Interviewer: What is the target, and where does the binder sit?

Designer: The target is the DNA-binding protein Ner. A 75-residue minibinder lays its second and third helices against a mostly helical site. Every structure and outcome here is computed, and none is measured.

Interviewer: The target sequence is: MEQYFIRRDYPAVLSAQITFKDKRMMSINEVVKQDWHPAHVVAAVHVKGFTLRSLSVEAGLNQDSLKNALYRKCPKYERIIADAIGVAPEEIWPSRYARKAA

The starting binder is: SFAPSIRIRLRRLSVLSRRAERKLRKDPNNPKLQSARGIISGLRDTLIDMGSRPDPDTLEFIRNRINQFFAFLFG

A model of the two together, with the target as the first chain:
Amino acid sequence: MEQYFIRRDYPAVLSAQITFKDKRMMSINEVVKQDWHPAHVVAAVHVKGFTLRSLSVEAGLNQDSLKNALYRKCPKYERIIADAIGVAPEEIWPSRYARKAA
Amino acid sequence: SFAPSIRIRLRRLSVLSRRAERKLRKDPNNPKLQSARGIISGLRDTLIDMGSRPDPDTLEFIRNRINQFFAFLFG
Repeated sequence: MEQYFIRRDYPAVLSAQITFKDKRMMSINEVVKQDWHPAHVVAAVHVKGFTLRSLSVEAGLNQDSLKNALYRKCPKYERIIADAIGVAPEEIWPSRYARKAA
Repeated sequence: SFAPSIRIRLRRLSVLSRRAERKLRKDPNNPKLQSARGIISGLRDTLIDMGSRPDPDTLEFIRNRINQFFAFLFG
């Protein structure tokens, strides 16, 4: 059974077991991260006190506009959502930003 | 006109929402409870937006989150 809390039982004894936080590990053998599930994106926006509709309207868009970013590449809309959540868009949609490394 | 799979999840989210609000009255500054309220609200919106076209992948994701919240709020 999974909970929101960080489980106390994962191994923190050896810092080497968390080596993928080491920037040398991240730059060489990046773990392929999955895009957030669309429902998780919506939930995260609501945790911040917004809705996709309220963000759309505040940006001068049709109220259903930001929902498009859940299902297809929309860089402008992705930035609006990511800013509201407080993370970079590549954290939410790693698959959409992998080719921008150059 | 919600599909049965959506309707049952909306009912379970309503139960969770009431439980979260009750716990927040006793512990209003608890960040985990505040987050749970927001997440439950977002899951509800996602279900409403599915309307007449249930997406099995999204329904399964929401089902798993509902189960986690029951454990958190009633466990």

What holds them together?

Designer: On binder helix 2, S41, D45 and the backbone of G42 hydrogen-bond to target H46. Binder D45 also forms a salt bridge with target R53, and D49 with target R53 and K67. Binder I39 rests against target A43 and V47, and T46 against target A39. On helix 3, D57 and T58 meet target H37, F61 covers target H37, A39 and H40, and F69 touches target Y4.

Interviewer: If we swap in S41T, does the binder hold on any differently?

Designer: Yes, its predicted hold is far weaker. Threonine keeps serine's hydrogen bond to target H46, but the binder shifts. The added methyl may fit poorly there.

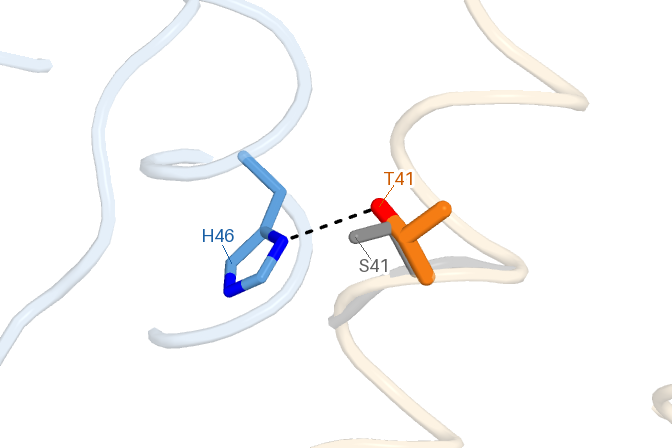
S41T beside target H46, with the old side chain gray, the new one orange and the target residue blue. The close-ups each come from a single predicted structure, whose polar contacts are dashed; the text goes by what most predictions agree on, which may be fewer bonds.

Interviewer: Would T58Q hurt how the binder sticks?

Designer: Yes, it's predicted to hurt badly. Glutamine still lies against target H37 and adds a hydrogen bond to target Y71, but the binder moves. An extra bond need not mean a better fit.

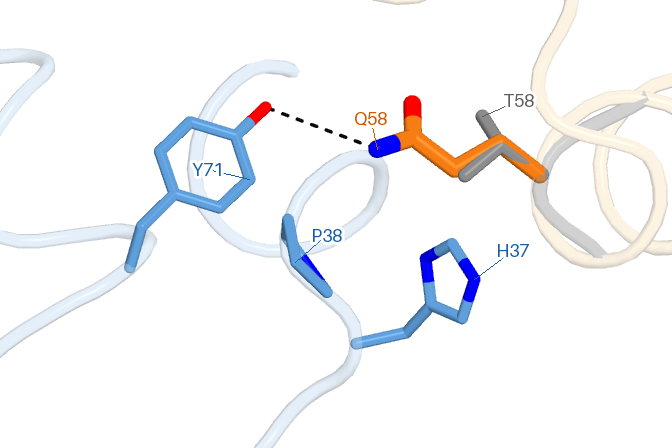
T58Q with target H37, P38 and Y71.

Interviewer: S35D would impair recognition of the target. True?

Designer: Not true; predicted recognition improves, and this mutant becomes the current lead. On helix 2, serine and aspartate alike only graze target V47. The binder shifts, but the contacts don't explain the gain.

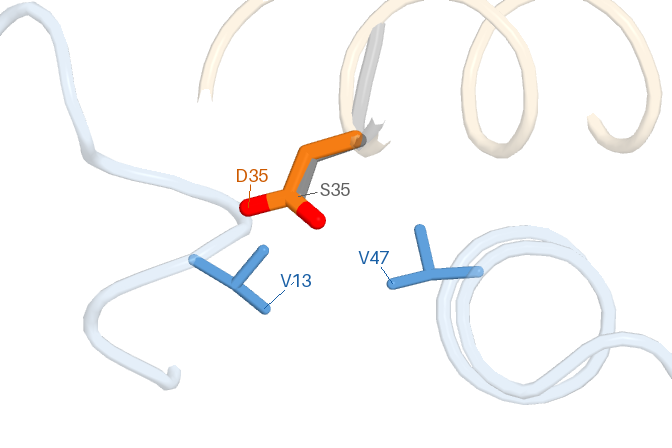
S35D with target V13 and V47.

Interviewer: Verdict on D57T/F61Y/N64Y?

Designer: Detrimental, by prediction. On helix 3, T57 keeps the hydrogen bond to target H37, while Y61 gives up packing against that histidine and hydrogen-bonds to target H40. Binder Y64 reaches target Q17, and the shifted binder picks up target F5. Despite these additions, the current lead stays.

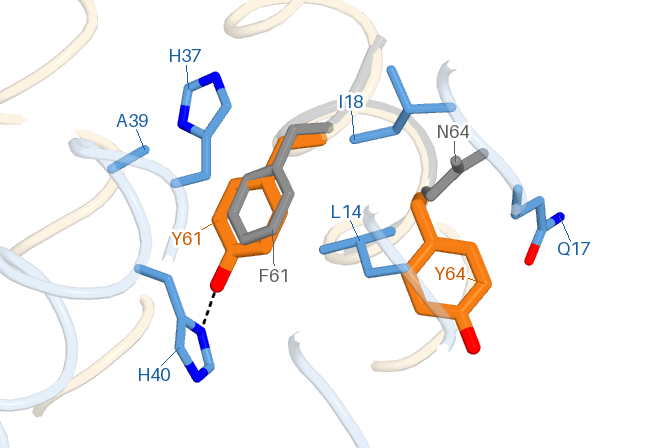
F61Y and N64Y with target Q17, H37, A39 and H40.

Interviewer: Does swapping in S41R change the hold?

Designer: Yes, it is predicted to weaken greatly. Serine hydrogen-bonds and nestles against target H46, whereas arginine hardly reaches it. Binder G42 also loses its bond to that histidine, and D45 its packing. Since threonine fares badly too, position 41 seems to need a very small side chain.

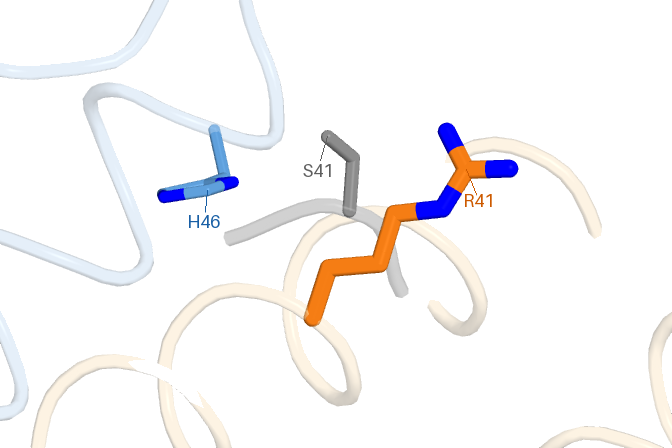
S41R beside target H46.

Interviewer: Would G38S/D49E/F61V hurt?

Designer: Yes, severely, according to the prediction, and the binder can't be placed reliably. The replacements enlarge a glycine near target A43, H46 and V47, lengthen the acid paired with target R53 and K67, and remove the ring covering target H37, A39 and H40. Any could be responsible.

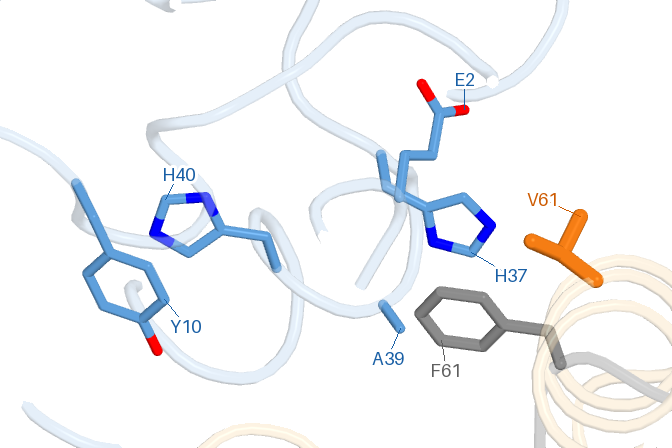
F61V with target H37, A39 and H40.

Interviewer: G42A would impair recognition. True?

Designer: True, predicted recognition is greatly impaired. Glycine's backbone hydrogen-bonds to target H46, and adding just a methyl leaves no dependable binding arrangement. Helix 2 probably passes too close to the target here to admit a side chain.

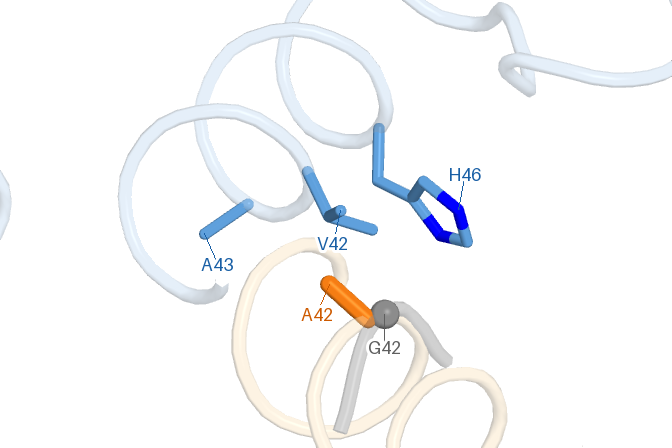
G42A with target V42, A43 and H46.

Interviewer: Verdict on G75P?

Designer: Neutral in the prediction, so it isn't kept. Neither residue at the binder's tail makes lasting contact with the target. The binder shifts and brings I39, R65 and F69 against target F5, without evident benefit.

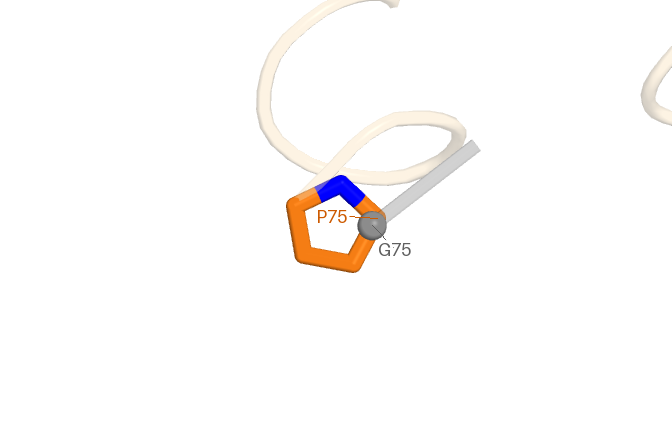
G75P, with no target residue close enough to draw.

Interviewer: With D49W/T58L/R65S, does the binder hold on differently?

Designer: Yes, the computed hold is far poorer, with no trustworthy placement. Tryptophan removes the charge facing target R53 and K67, leucine adds bulk beside target H37, and serine replaces an arginine that hydrogen-bonds to the backbone of target L14. Their effects can't be separated.

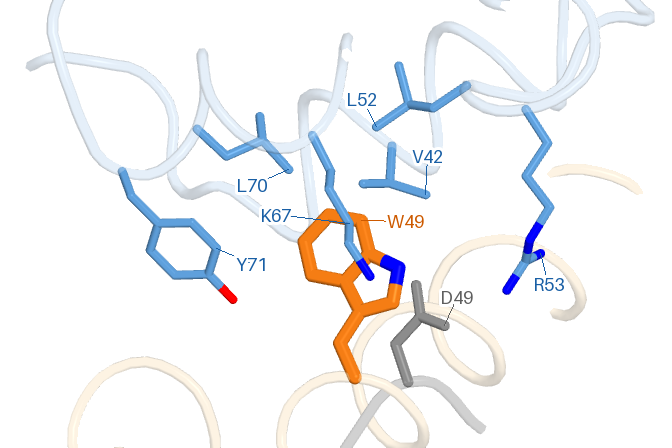
D49W with target R53, K67 and Y71.

Interviewer: Would G42N/F61L/Q68H make it stick less well?

Designer: Yes, it's expected to stick far less well, and its position becomes uncertain. In the current lead, these residues meet target H46, the patch around target H40, and target Q17, respectively. Given G42A, losing the glycine may be enough.

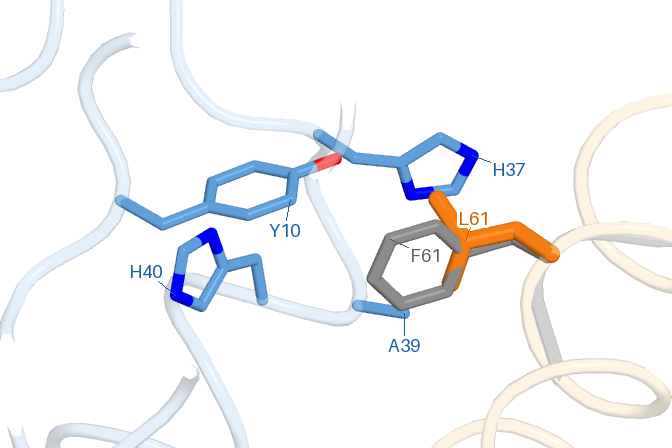
F61L with target Y10, H37, A39 and H40.

Interviewer: T46V/R65K/Q68T would impair recognition. True?

Designer: Not true; recognition is predicted to improve, and this becomes the current lead, retaining S35D. Valine replaces a hydroxyl with a methyl and touches target V42 as well as A39. Lysine trades arginine's bond to the target L14 backbone for a salt bridge with target D9. Binder position 68 lets go of target Q17, and as the binder shifts, its K32 meets target Y4. No single replacement can take the credit.

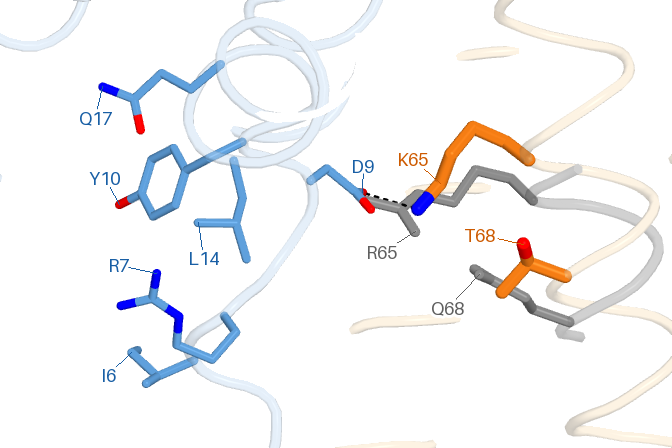
R65K and Q68T with target D9, L14 and Q17.

Interviewer: Verdict on K32Y/D45Q/D49Q?

Designer: Strongly detrimental, as modelled. Binder position 32 moves from target Y4 to Y10. The neutral glutamines lose the salt bridges to target R53 and K67, and Q45 also loses the hydrogen bond to target H46. The missing charges are a plausible cause.

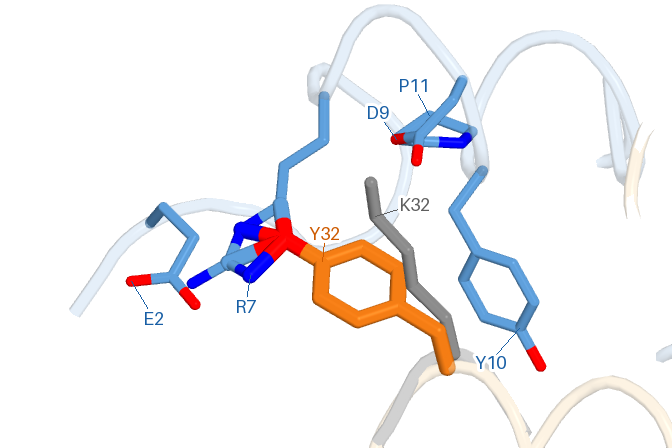
K32Y with target D9, Y10 and P11.

Interviewer: If we swap in K32E/D35I/D45E, does the hold change?

Designer: Yes, the predicted hold drops sharply. Binder E45 keeps aspartate's contacts, E32 leaves target Y4 for P11, and I35 settles against target P11, L14 and V47. The binder shifts, but these contacts offer no clear explanation.

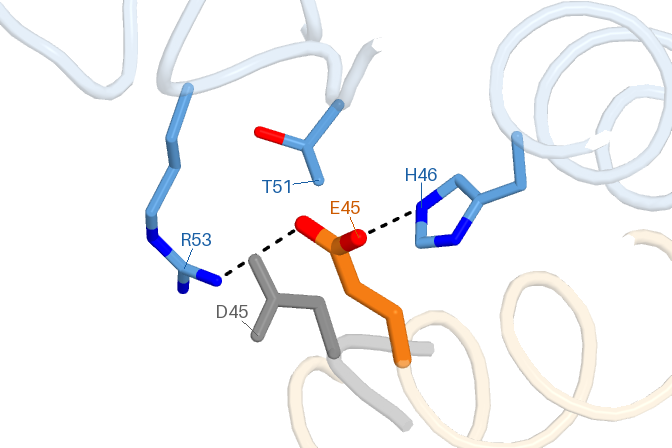
D45E with target H46, T51 and R53.

Interviewer: Would D45Q/D49A/F61I hurt?

Designer: Yes, it's predicted to hurt a great deal, and no reliable complex emerges. The mutant gives up both the acids facing target R53 and K67 and the ring against target H37, A39 and H40, probably undermining both helices' grip.

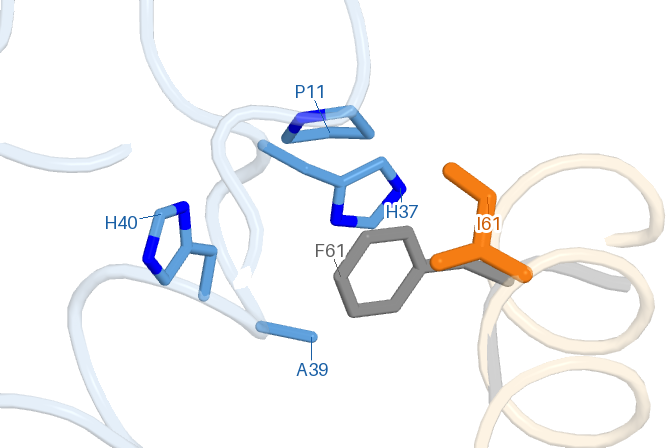
F61I with target P11, H37, A39 and H40.

Interviewer: K65R would impair recognition. True?

Designer: Not true; predicted recognition stays steady, and the current lead keeps lysine. Arginine loses the salt bridge to target D9 and merely brushes target F5 and Y10, while binder K32 leaves target Y4. Neither lost contact therefore seems essential.

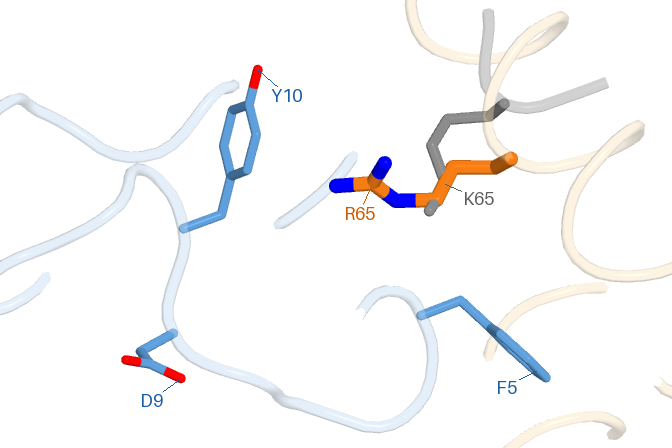
K65R with target F5, D9 and Y10.

Interviewer: Verdict on K32L/G38I/L43P?

Designer: Highly detrimental in the prediction, with the binder docked differently. Binder L32 loses target Y4, P43 loses a faint touch on target A39, and I38 meets target H40 where glycine skimmed target A43, H46 and V47. Proline may distort helix 2, and isoleucine may crowd its approach.

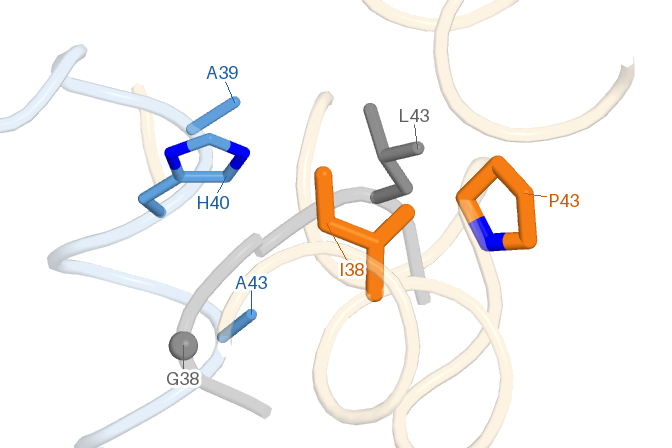
G38I and L43P with target A39, H40 and A43.

Interviewer: Does G42I/F61Y/K65L alter the hold?

Designer: Yes, the expected hold is far weaker, and the binder has no convincing placement. Leucine cannot form the salt bridge to target D9, and tyrosine adds a hydroxyl near target H40. A branched side chain in place of the glycine beside target H46 is the likeliest problem, since even alanine is poorly tolerated.

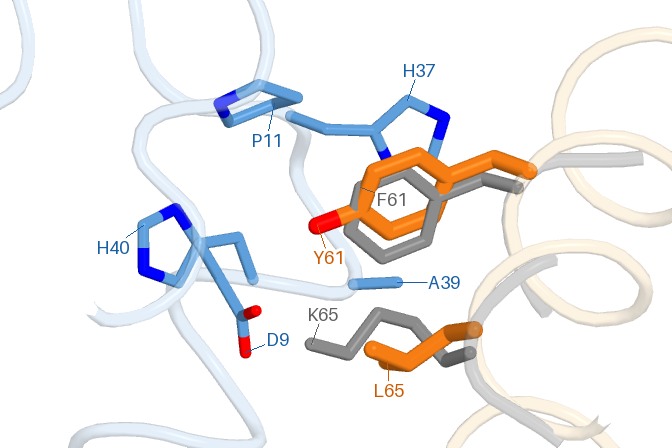
F61Y and K65L with target D9, H37, A39 and H40.

Interviewer: Would T58V hurt how it sticks?

Designer: Yes, the predicted loss is large. Valine has nearly threonine's shape and still touches target H37, but the binder shifts and its K32 leaves target Y4. Together with T58Q, this suggests that both threonine's size and its hydroxyl matter, though the contacts don't show why.

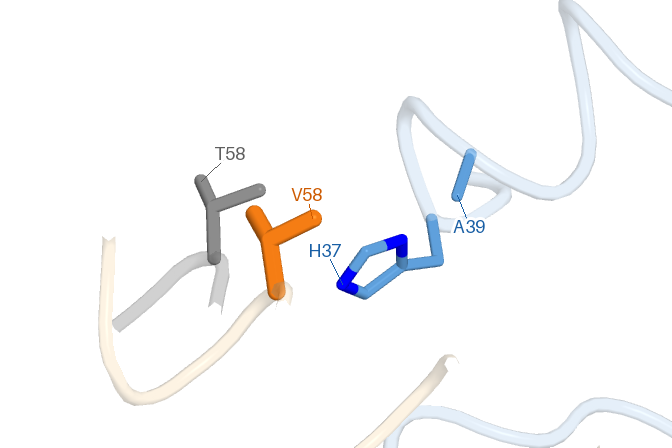
T58V with target H37 and A39.

Interviewer: I39Y/V46T/T68Q would impair recognition. True?

Designer: Not true; predicted recognition improves, making this the current lead. Tyrosine keeps isoleucine's contacts with target A43 and V47, and adds packing and a hydrogen bond with target H40. The other replacements restore starting residues: T46 keeps target A39 but loses V42, and Q68, like threonine, has no stable partner. Binder D35 now rests against target V47. Tyrosine plausibly helps, but no mutant isolates it.

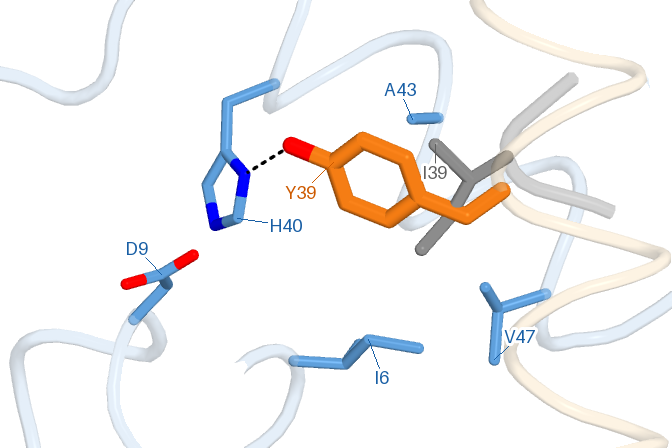
I39Y with target H40, A43 and V47.

Interviewer: Which design ranks highest overall?

Designer: That one. It differs from the start by S35D/I39Y/R65K and is predicted to bind far better, with a confidently modelled interface. Its sequence is: SFAPSIRIRLRRLSVLSRRAERKLRKDPNNPKLQDARGYISGLRDTLIDMGSRPDPDTLEFIRNKINQFFAFLFG

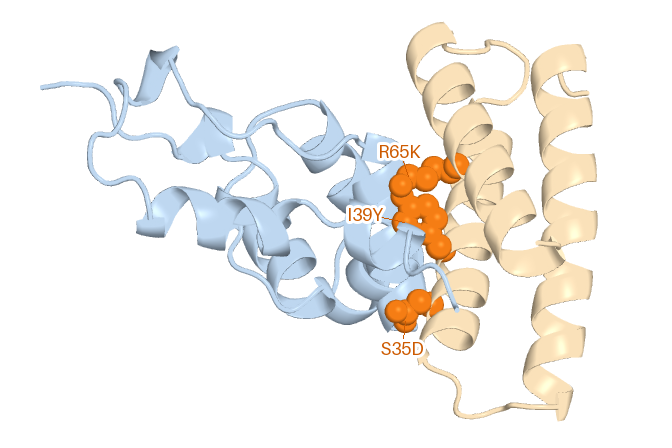
The final complex, with the target pale blue, the binder pale orange and the side chains that differ from the start as orange spheres.

Interviewer: So what does this target want from a binder?

Designer: The predictions favor a helix passing close to target H46, with serine at binder position 41, glycine at 42 and probably glycine at 38. They favor aspartates at binder 45 and 49 facing target R53 and K67, though that evidence comes from combined replacements. Aspartate at binder 35 helps on its own, and tyrosine at 39 appears to suit target H40, A43 and V47, offering both a broad ring and a hydroxyl.

On helix 3, they favor threonine at 58 beside target H37 and, less certainly, phenylalanine at 61 over target H37, A39 and H40. Binder position 65 accepts lysine or arginine. They argue against enlarging binder 41 or 42, replacing T58, neutralizing D45 and D49, or putting proline in helix 2, even when a mutant gains contacts elsewhere.